# A nanobody against pneumococcal histidine triad protein D

The target was histidine triad protein D from Streptococcus pneumoniae.

Target sequence: MINAKIAEAEALLEKVTDSSIRQNAMETLTGLKSSLLLGTKDNNTISAEVDSLLALLKKSQPAPIQ

Starting nanobody, numbered sequentially: QVQLQESGGGLVQPGGSLRLSCAASGSSFSTSLMGWYRQAPGKQREPVAISSFGGRGNYAEPVKGRFTISRDNAQNKVYLQMNSLKPEDTAVYYCWLGGLFTGRESWGQGTQVTVSS

Structure prediction before any mutation:
């Protein structure tokens, strides 16, 4: 579900500390959310772009402490 | 809590222009979607224009090419330039803020726009 993926992206974005990555991700995510709210982009395209954003955000997390 | 205050509404003739302004006060406004919704009599509130964090506008089809959204993140303001106004644009216009990291929304009180000859 696109909404679940967006919620995951928001949670990951909240934890990003690199300011350049964070600002670029904020622009991408708010663009995708606006497209979803207005219906101005096809859902398959939104889903693919959210998947790409999720991959980037997962790589940008602080190292886990075990 | 974010407070939103709209201004710039009024009565205008078809083909005319108006510029709506919305001032946001409080914290967390720089991490949010900002935009405008409208509600015409007897209709549901509908999105009109939404600005991304960096100021890129996305528009509902009926207003595309006529309306331009802009935002000033330093002053926490969002604007809607409305050109080539039509009677169908008559509505109460609401400033809207959508939380980026939460599902939280904030709404202004609304400003009336009336397009009539």
């Amino acid at each position: 579900m696109i909404n679940a993926k967006i919620a995951e992206a928001e949670a990951l974005l909240e934890k990003v500390t690199d300011s350049s990555i964070r600002q670029n991700a904020m622009e991408t995510l708010t663009g995708l959310k606006s497209s979803l709210l207005l219906g101005t982009k096809d859902n398959n395209t939104i889903s693919a772009e959210v998947d790409s954003l999720l991959a980037l955000l997962k790589k940008s997390q602080p190292a886990p402490i075990q | 809590q974010v407070q939103l205050q709209e201004s710039g509404g009024g009565l205008v003739q078809p083909g005319g222009s108006l510029r709506l302004s919305c001032a946001a006060s409080g914290s967390s406004f720089s991490t949010s979607l900002m935009g405008w919704y409208r509600q015409a009599p007897g209709k549901q509130r509908e999105p009109v224009a939404i600005s991304s964090f960096g100021g890129r506008g996305n528009y509902a089809e009926p207003v595309k090419g006529r309306f331009t959204i802009s935002r000033d993140n330093a002053q926490n303001k969002v604007y809607l330039q409305m050109n080539s106004l039509k009677p169908e644009d008559t509505a109460v216009y609401y400033c809207w803020l959508g939380g980026l990291f939460t599902g939280r929304e904030s709404w202004g009180q609304g400003t009336q726009v009336t397009v009539s000859s």

All structures and outcomes were computed rather than measured, with each effect judged by comparing predicted interfaces.

## 1. Design p.Tyr59Val

Tyr59, in the binder's CDR2, only grazed the target's Leu38 and Thr40. With valine in its place, the design scored about level with the starting nanobody, which remained the working design. Valine brushed the same residues, suggesting that the aromatic ring had contributed little.

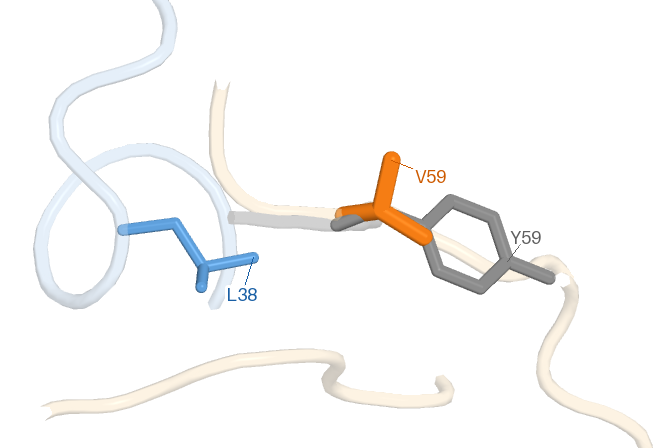
The p.Tyr59Val edit near target Leu38, with the old side chain in gray, the new one in orange and the target in blue. Throughout, dashed lines are the polar contacts of just the one model drawn; only those that persist from model to model count as bonds in the text.

## 2. Design p.Ile50Lys

Ile50, also in CDR2, rested against Ser34, Leu37 and Leu38 on a target helix. When it became lysine, the modelled interface deteriorated sharply, and the edit was dropped. The binder could no longer be placed reliably, so its new contacts were unknown. A charged group was probably a poor partner for the exposed leucines.

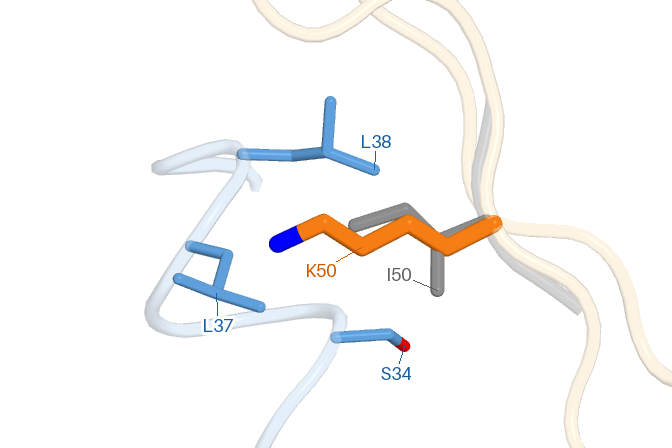
The p.Ile50Lys variant laid onto the earlier design's pose, beside target Ser34, Leu37 and Leu38.

## 3. Design p.Leu100Phe with p.Thr102Leu

In CDR3, Leu100 lay against the target's Met26, Leu29 and Thr30, while Thr102 skimmed its Glu10 and Lys33. The paired edits scored below the working design and were not kept.

Phe100 touched target Glu10, Leu13 and Met26 and made a backbone hydrogen bond to Lys33, but left Leu29 and Thr30. Leu102 had only glancing contact with target Asn3 and Glu10, and the binder's Phe101 lost target Leu13. The ring may have displaced its neighbor, although this design could not separate the edits.

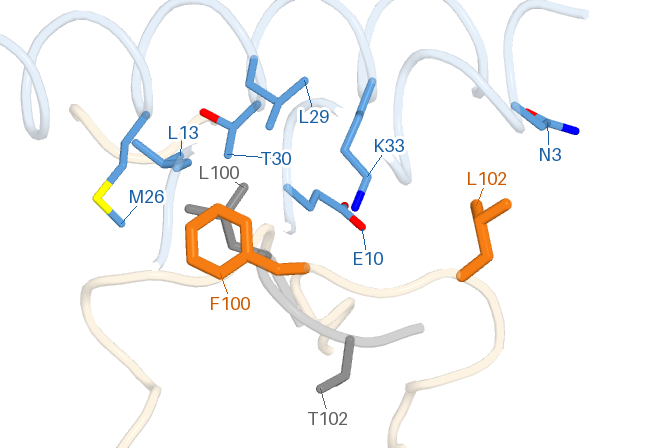
The p.Leu100Phe and p.Thr102Leu edits with target Asn3, Glu10, Leu13, Met26, Leu29, Thr30 and Lys33.

## 4. Design p.Leu33His

The binder's Leu33, in CDR1, sat against the target's Thr30 and Lys33. Histidine here was predicted to diminish binding greatly, so leucine stayed. No dependable binding arrangement emerged. A flat, polar ring plausibly fitted badly where leucine could meet a threonine methyl group and the hydrocarbon stem of a lysine.

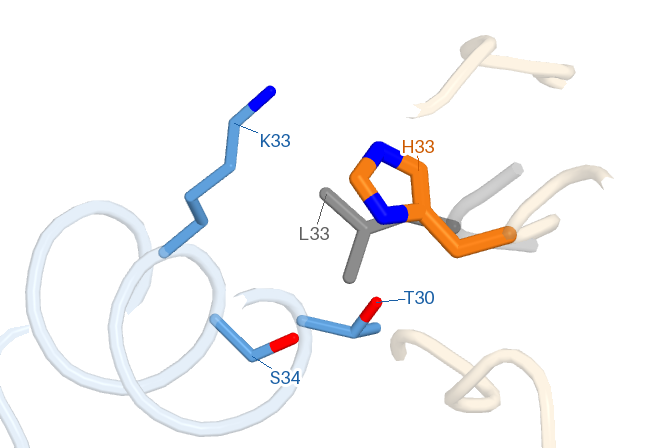
The p.Leu33His edit beside target Thr30, Lys33 and Ser34.

## 5. Design p.Phe101Gln

Phe101 in CDR3 leaned on the target's Leu13 and Glu14. The glutamine design scored below the working design and was set aside. Gln101 formed a backbone hydrogen bond to target Glu10 but gave up the ring's contacts, and the binder's Leu100 lost target Leu29. The new bond apparently could not repay the lost nonpolar contact.

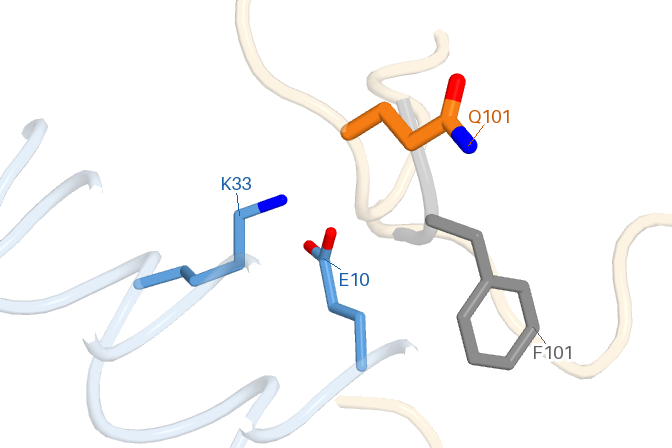
The p.Phe101Gln edit, with the old binder laid onto the new pose, near target Glu10 and Lys33.

## 6. Design p.Leu100Ser

This edit put a small, polar residue where the binder's Leu100 met target Met26, Leu29 and Thr30. The modelled interface deteriorated, and leucine was retained. Ser100 made no lasting contact with the target, although the binder's Asn58 settled against target Ser34. Serine was probably too short and too polar to cover the hydrophobic patch.

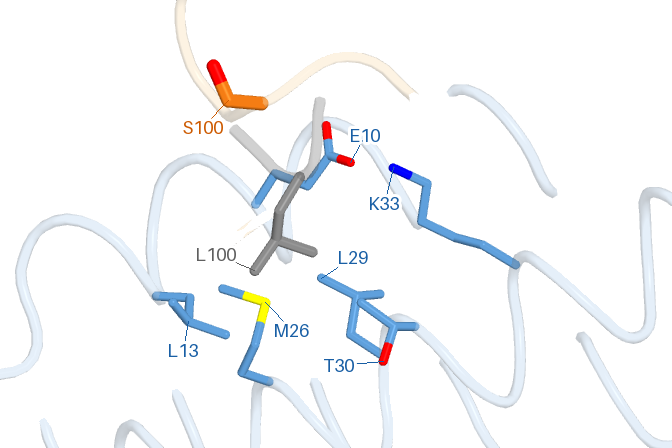
The p.Leu100Ser edit with target Glu10, Leu13, Met26, Leu29, Thr30 and Lys33.

## 7. Design p.Leu33Phe

Phenylalanine offered a larger nonpolar side chain where the binder's Leu33 touched target Thr30 and Lys33. The design scored far below the working design and was discarded.

Phe33 reached the same partners, but elsewhere the binder's Phe53 lost target Gln23, and its Asn58 no longer nestled against target Thr40. These changes only partly explained so large a drop. Together with the histidine result, they suggested that the space did not suit a ring.

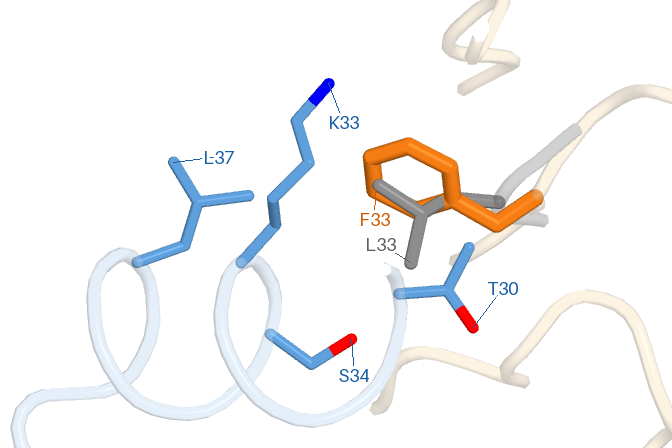
The p.Leu33Phe edit beside target Thr30, Lys33, Ser34 and Leu37.

## 8. Design p.Leu100Trp

Tryptophan replaced the binder's Leu100 over target Met26, Leu29 and Thr30. This edit was predicted to diminish binding and was not carried forward.

Like phenylalanine before it, Trp100 touched target Glu10, Leu13 and Met26, bonded to Lys33 through the backbone, and abandoned Leu29 and Thr30. The binder's Phe101 again lost target Leu13. With serine seemingly too small and the rings apparently competing with their neighbor, the position appeared to need a medium-sized aliphatic side chain.

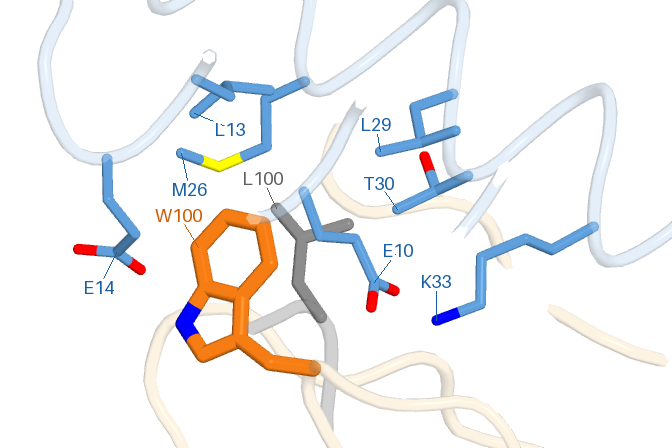
The p.Leu100Trp edit with target Glu10, Leu13, Glu14, Met26, Leu29, Thr30 and Lys33.

## 9. Design p.Ile50Asn

Asparagine, neutral and close to isoleucine in size, was placed where the binder's Ile50 covered target Ser34, Leu37 and Leu38. The modelled interface deteriorated severely, and isoleucine stayed. As with lysine, the binder's placement was uncertain. Charge alone therefore seemed an insufficient explanation, and the shared problem was more likely the loss of a branched hydrophobic side chain.

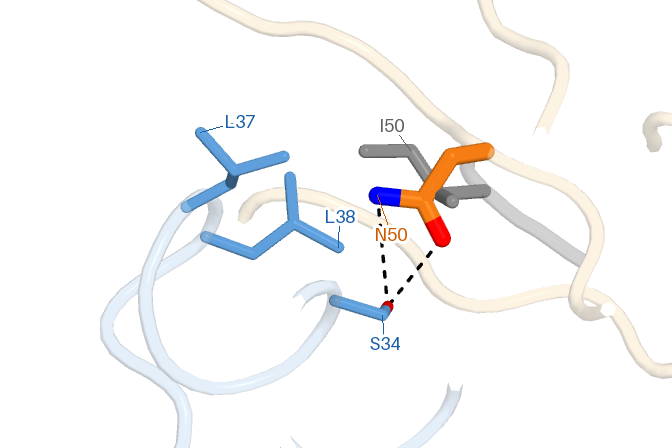
The p.Ile50Asn edit beside target Ser34, Leu37 and Leu38.

## 10. Design p.Phe53Val

Phe53 in CDR2 spread across the target's Gln23, Met26, Glu27 and Thr30, with a backbone hydrogen bond to Thr30. The valine design scored above the starting nanobody and became the working design.

Val53 gave up Gln23 but kept the other contacts and the hydrogen bond. The contacts alone did not explain the gain, though a compact side chain may have let the loop sit more comfortably against the helix.

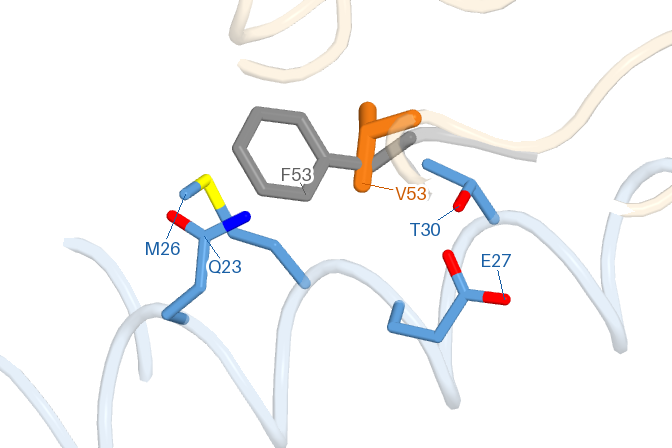
The p.Phe53Val edit with target Gln23, Met26, Glu27 and Thr30.

## 11. Design p.Ser52Asn

The adjacent CDR2 residue, Ser52, formed a hydrogen bond to the target's Glu27 and touched its Thr30. Asparagine was predicted to diminish binding, so the working design was unchanged.

Asn52 preserved both interactions and also pressed against Glu27, but the binder's Leu33 lost a contact that it had by then made with target Ser34. The longer amide may have nudged the surrounding residues out of position.

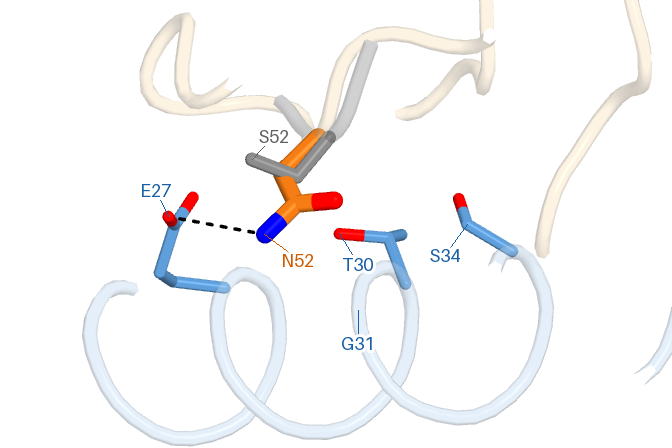
The p.Ser52Asn edit beside target Glu27, Thr30, Gly31 and Ser34.

## 12. Design p.Ser52Thr

Threonine added a methyl group to the binder's Ser52, the partner of target Glu27 and Thr30. The modelled interface improved, and the edit joined Val53 in the working design.

Thr52 had the same partners as Asn52, hydrogen bonding to Glu27 and lying against Glu27 and Thr30, but with no loss elsewhere. Geometry probably made the difference, since threonine could keep the hydroxyl at serine's short reach while filling a little more space.

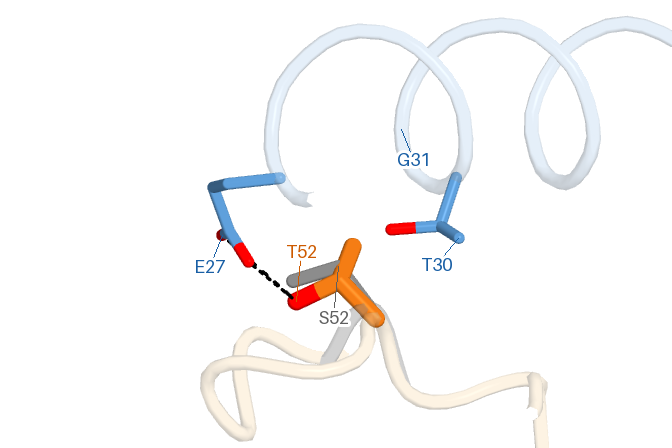
The p.Ser52Thr edit beside target Glu27, Thr30 and Gly31.

## 13. Design p.Leu33Val with p.Phe101Tyr

At this stage the binder's Leu33 touched target Thr30, Lys33 and Ser34, and its Phe101 touched target Leu13, Glu14, Arg22 and Met26. Together, the edits scored far below the working design, and neither was kept.

Val33 retained only Thr30, Tyr101 retained only Glu14, and the binder's Leu100 lost target Thr30. Valine may have been too short, and the tyrosine hydroxyl may have shifted the ring, but the damage could not be assigned to either edit.

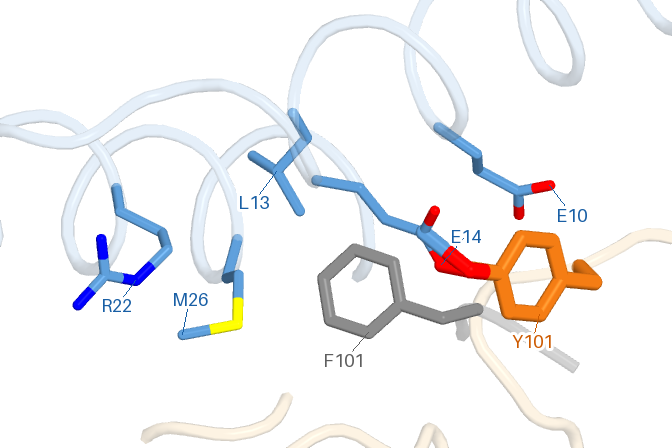
The p.Phe101Tyr edit with target Glu10, Leu13, Glu14, Arg22 and Met26.

## 14. Design p.Thr31Glu with p.Gly98Gln

Thr31 in CDR1 now only brushed the target's Met26, and Gly98 in CDR3 had no stable target contact. The pair of edits was predicted to boost binding, and both entered the working design.

Glu31 formed a salt bridge with target Arg22 and lay against Met26, while Gln98 made a hydrogen bond to target Lys33. The binder's Leu33 lost target Ser34. Longer polar side chains at little-used positions had apparently reached basic partners, although neither edit was tested alone.

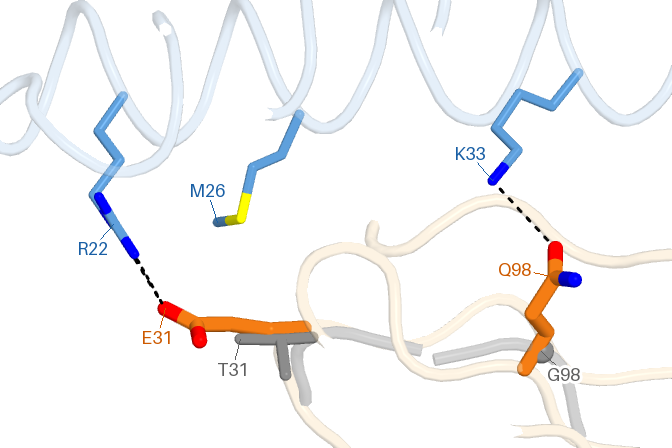
The p.Thr31Glu and p.Gly98Gln edits with target Arg22, Met26 and Lys33.

## 15. Design p.Tyr59Gln

The binder's Tyr59, in faint contact with target Leu38 and Thr40, was changed to glutamine. The modelled interface was essentially unchanged, and tyrosine stayed. Gln59 made the same light contacts. Since aromatic, aliphatic and polar residues all behaved alike, the position appeared peripheral.

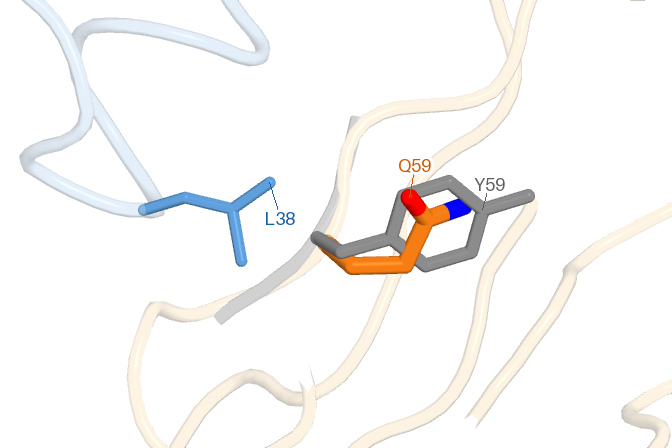
The p.Tyr59Gln edit near target Leu38.

## 16. Design p.Ser28Gly

Ser28 in CDR1 had no persistent contact with the target. The glycine design scored on a par with the working design and was not adopted. Gly28 also stayed clear of the target, and any added loop flexibility seemed to matter little.

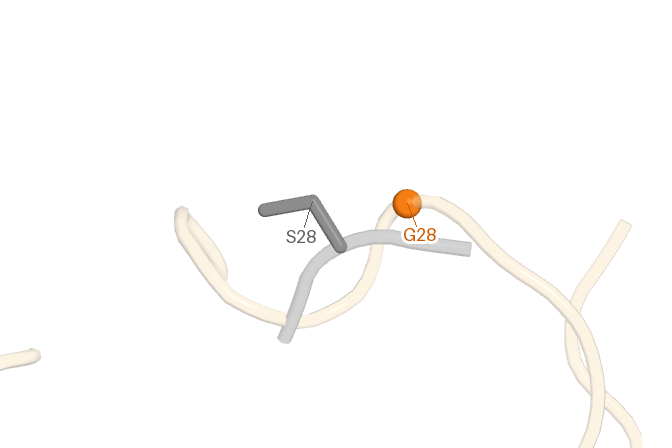
The p.Ser28Gly edit, with no target residue close enough to be drawn.

## What the predictions favored

The best design carried p.Thr31Glu, p.Ser52Thr, p.Phe53Val, p.Gly98Gln and no other edits. It scored far above the starting nanobody, and its interface was predicted with confidence.

Final sequence: QVQLQESGGGLVQPGGSLRLSCAASGSSFSESLMGWYRQAPGKQREPVAISTVGGRGNYAEPVKGRFTISRDNAQNKVYLQMNSLKPEDTAVYYCWLQGLFTGRESWGQGTQVTVSS

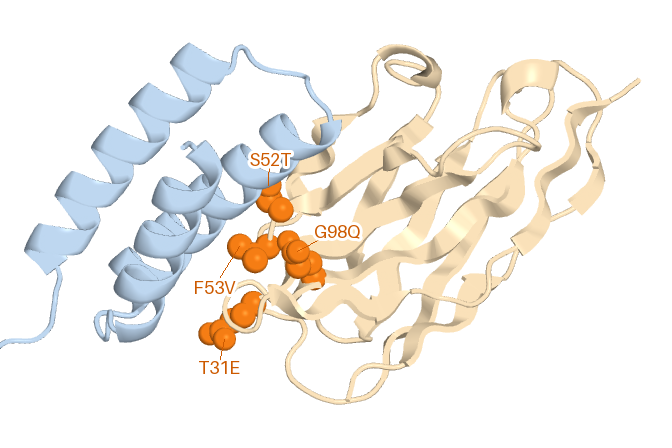
The whole final complex, with the target in pale blue, the binder in pale orange and the side chains that differ from the start as orange spheres.

On this largely helical surface, the predictions favored closely fitted hydrophobic side chains. The binder's Ile50 covered target Leu37 and Leu38, flanked by the untested Trp96 and framework Pro47. Its Leu33 met target Thr30 and Lys33, its Leu100 covered the patch around target Met26 and Leu29, and its Phe101 reached target Leu13, Glu14, Arg22 and Met26.

Around target Glu27 and Thr30, the predictions preferred compact, branched residues in the binder: Thr52 with its hydroxyl, and Val53. The binder's Gly54 and Arg56 added a backbone hydrogen bond and a salt bridge to Glu27, and its Asn58 bonded to target Ser34, Ser35 and Thr40, though none of these was varied. Binder Glu31 and Gln98, facing target Arg22 and Lys33, were favored as a pair.

The predictions argued against polar replacements at binder positions 50, 100 and 101, rings at 33 and 100, asparagine at 52, and the combination of Val33 with Tyr101. Positions 28 and 59 were indifferent to the edits tried. Overall, they favored preserving the fit of the hydrophobic contacts while pairing polar side chains with the target's nearby charges.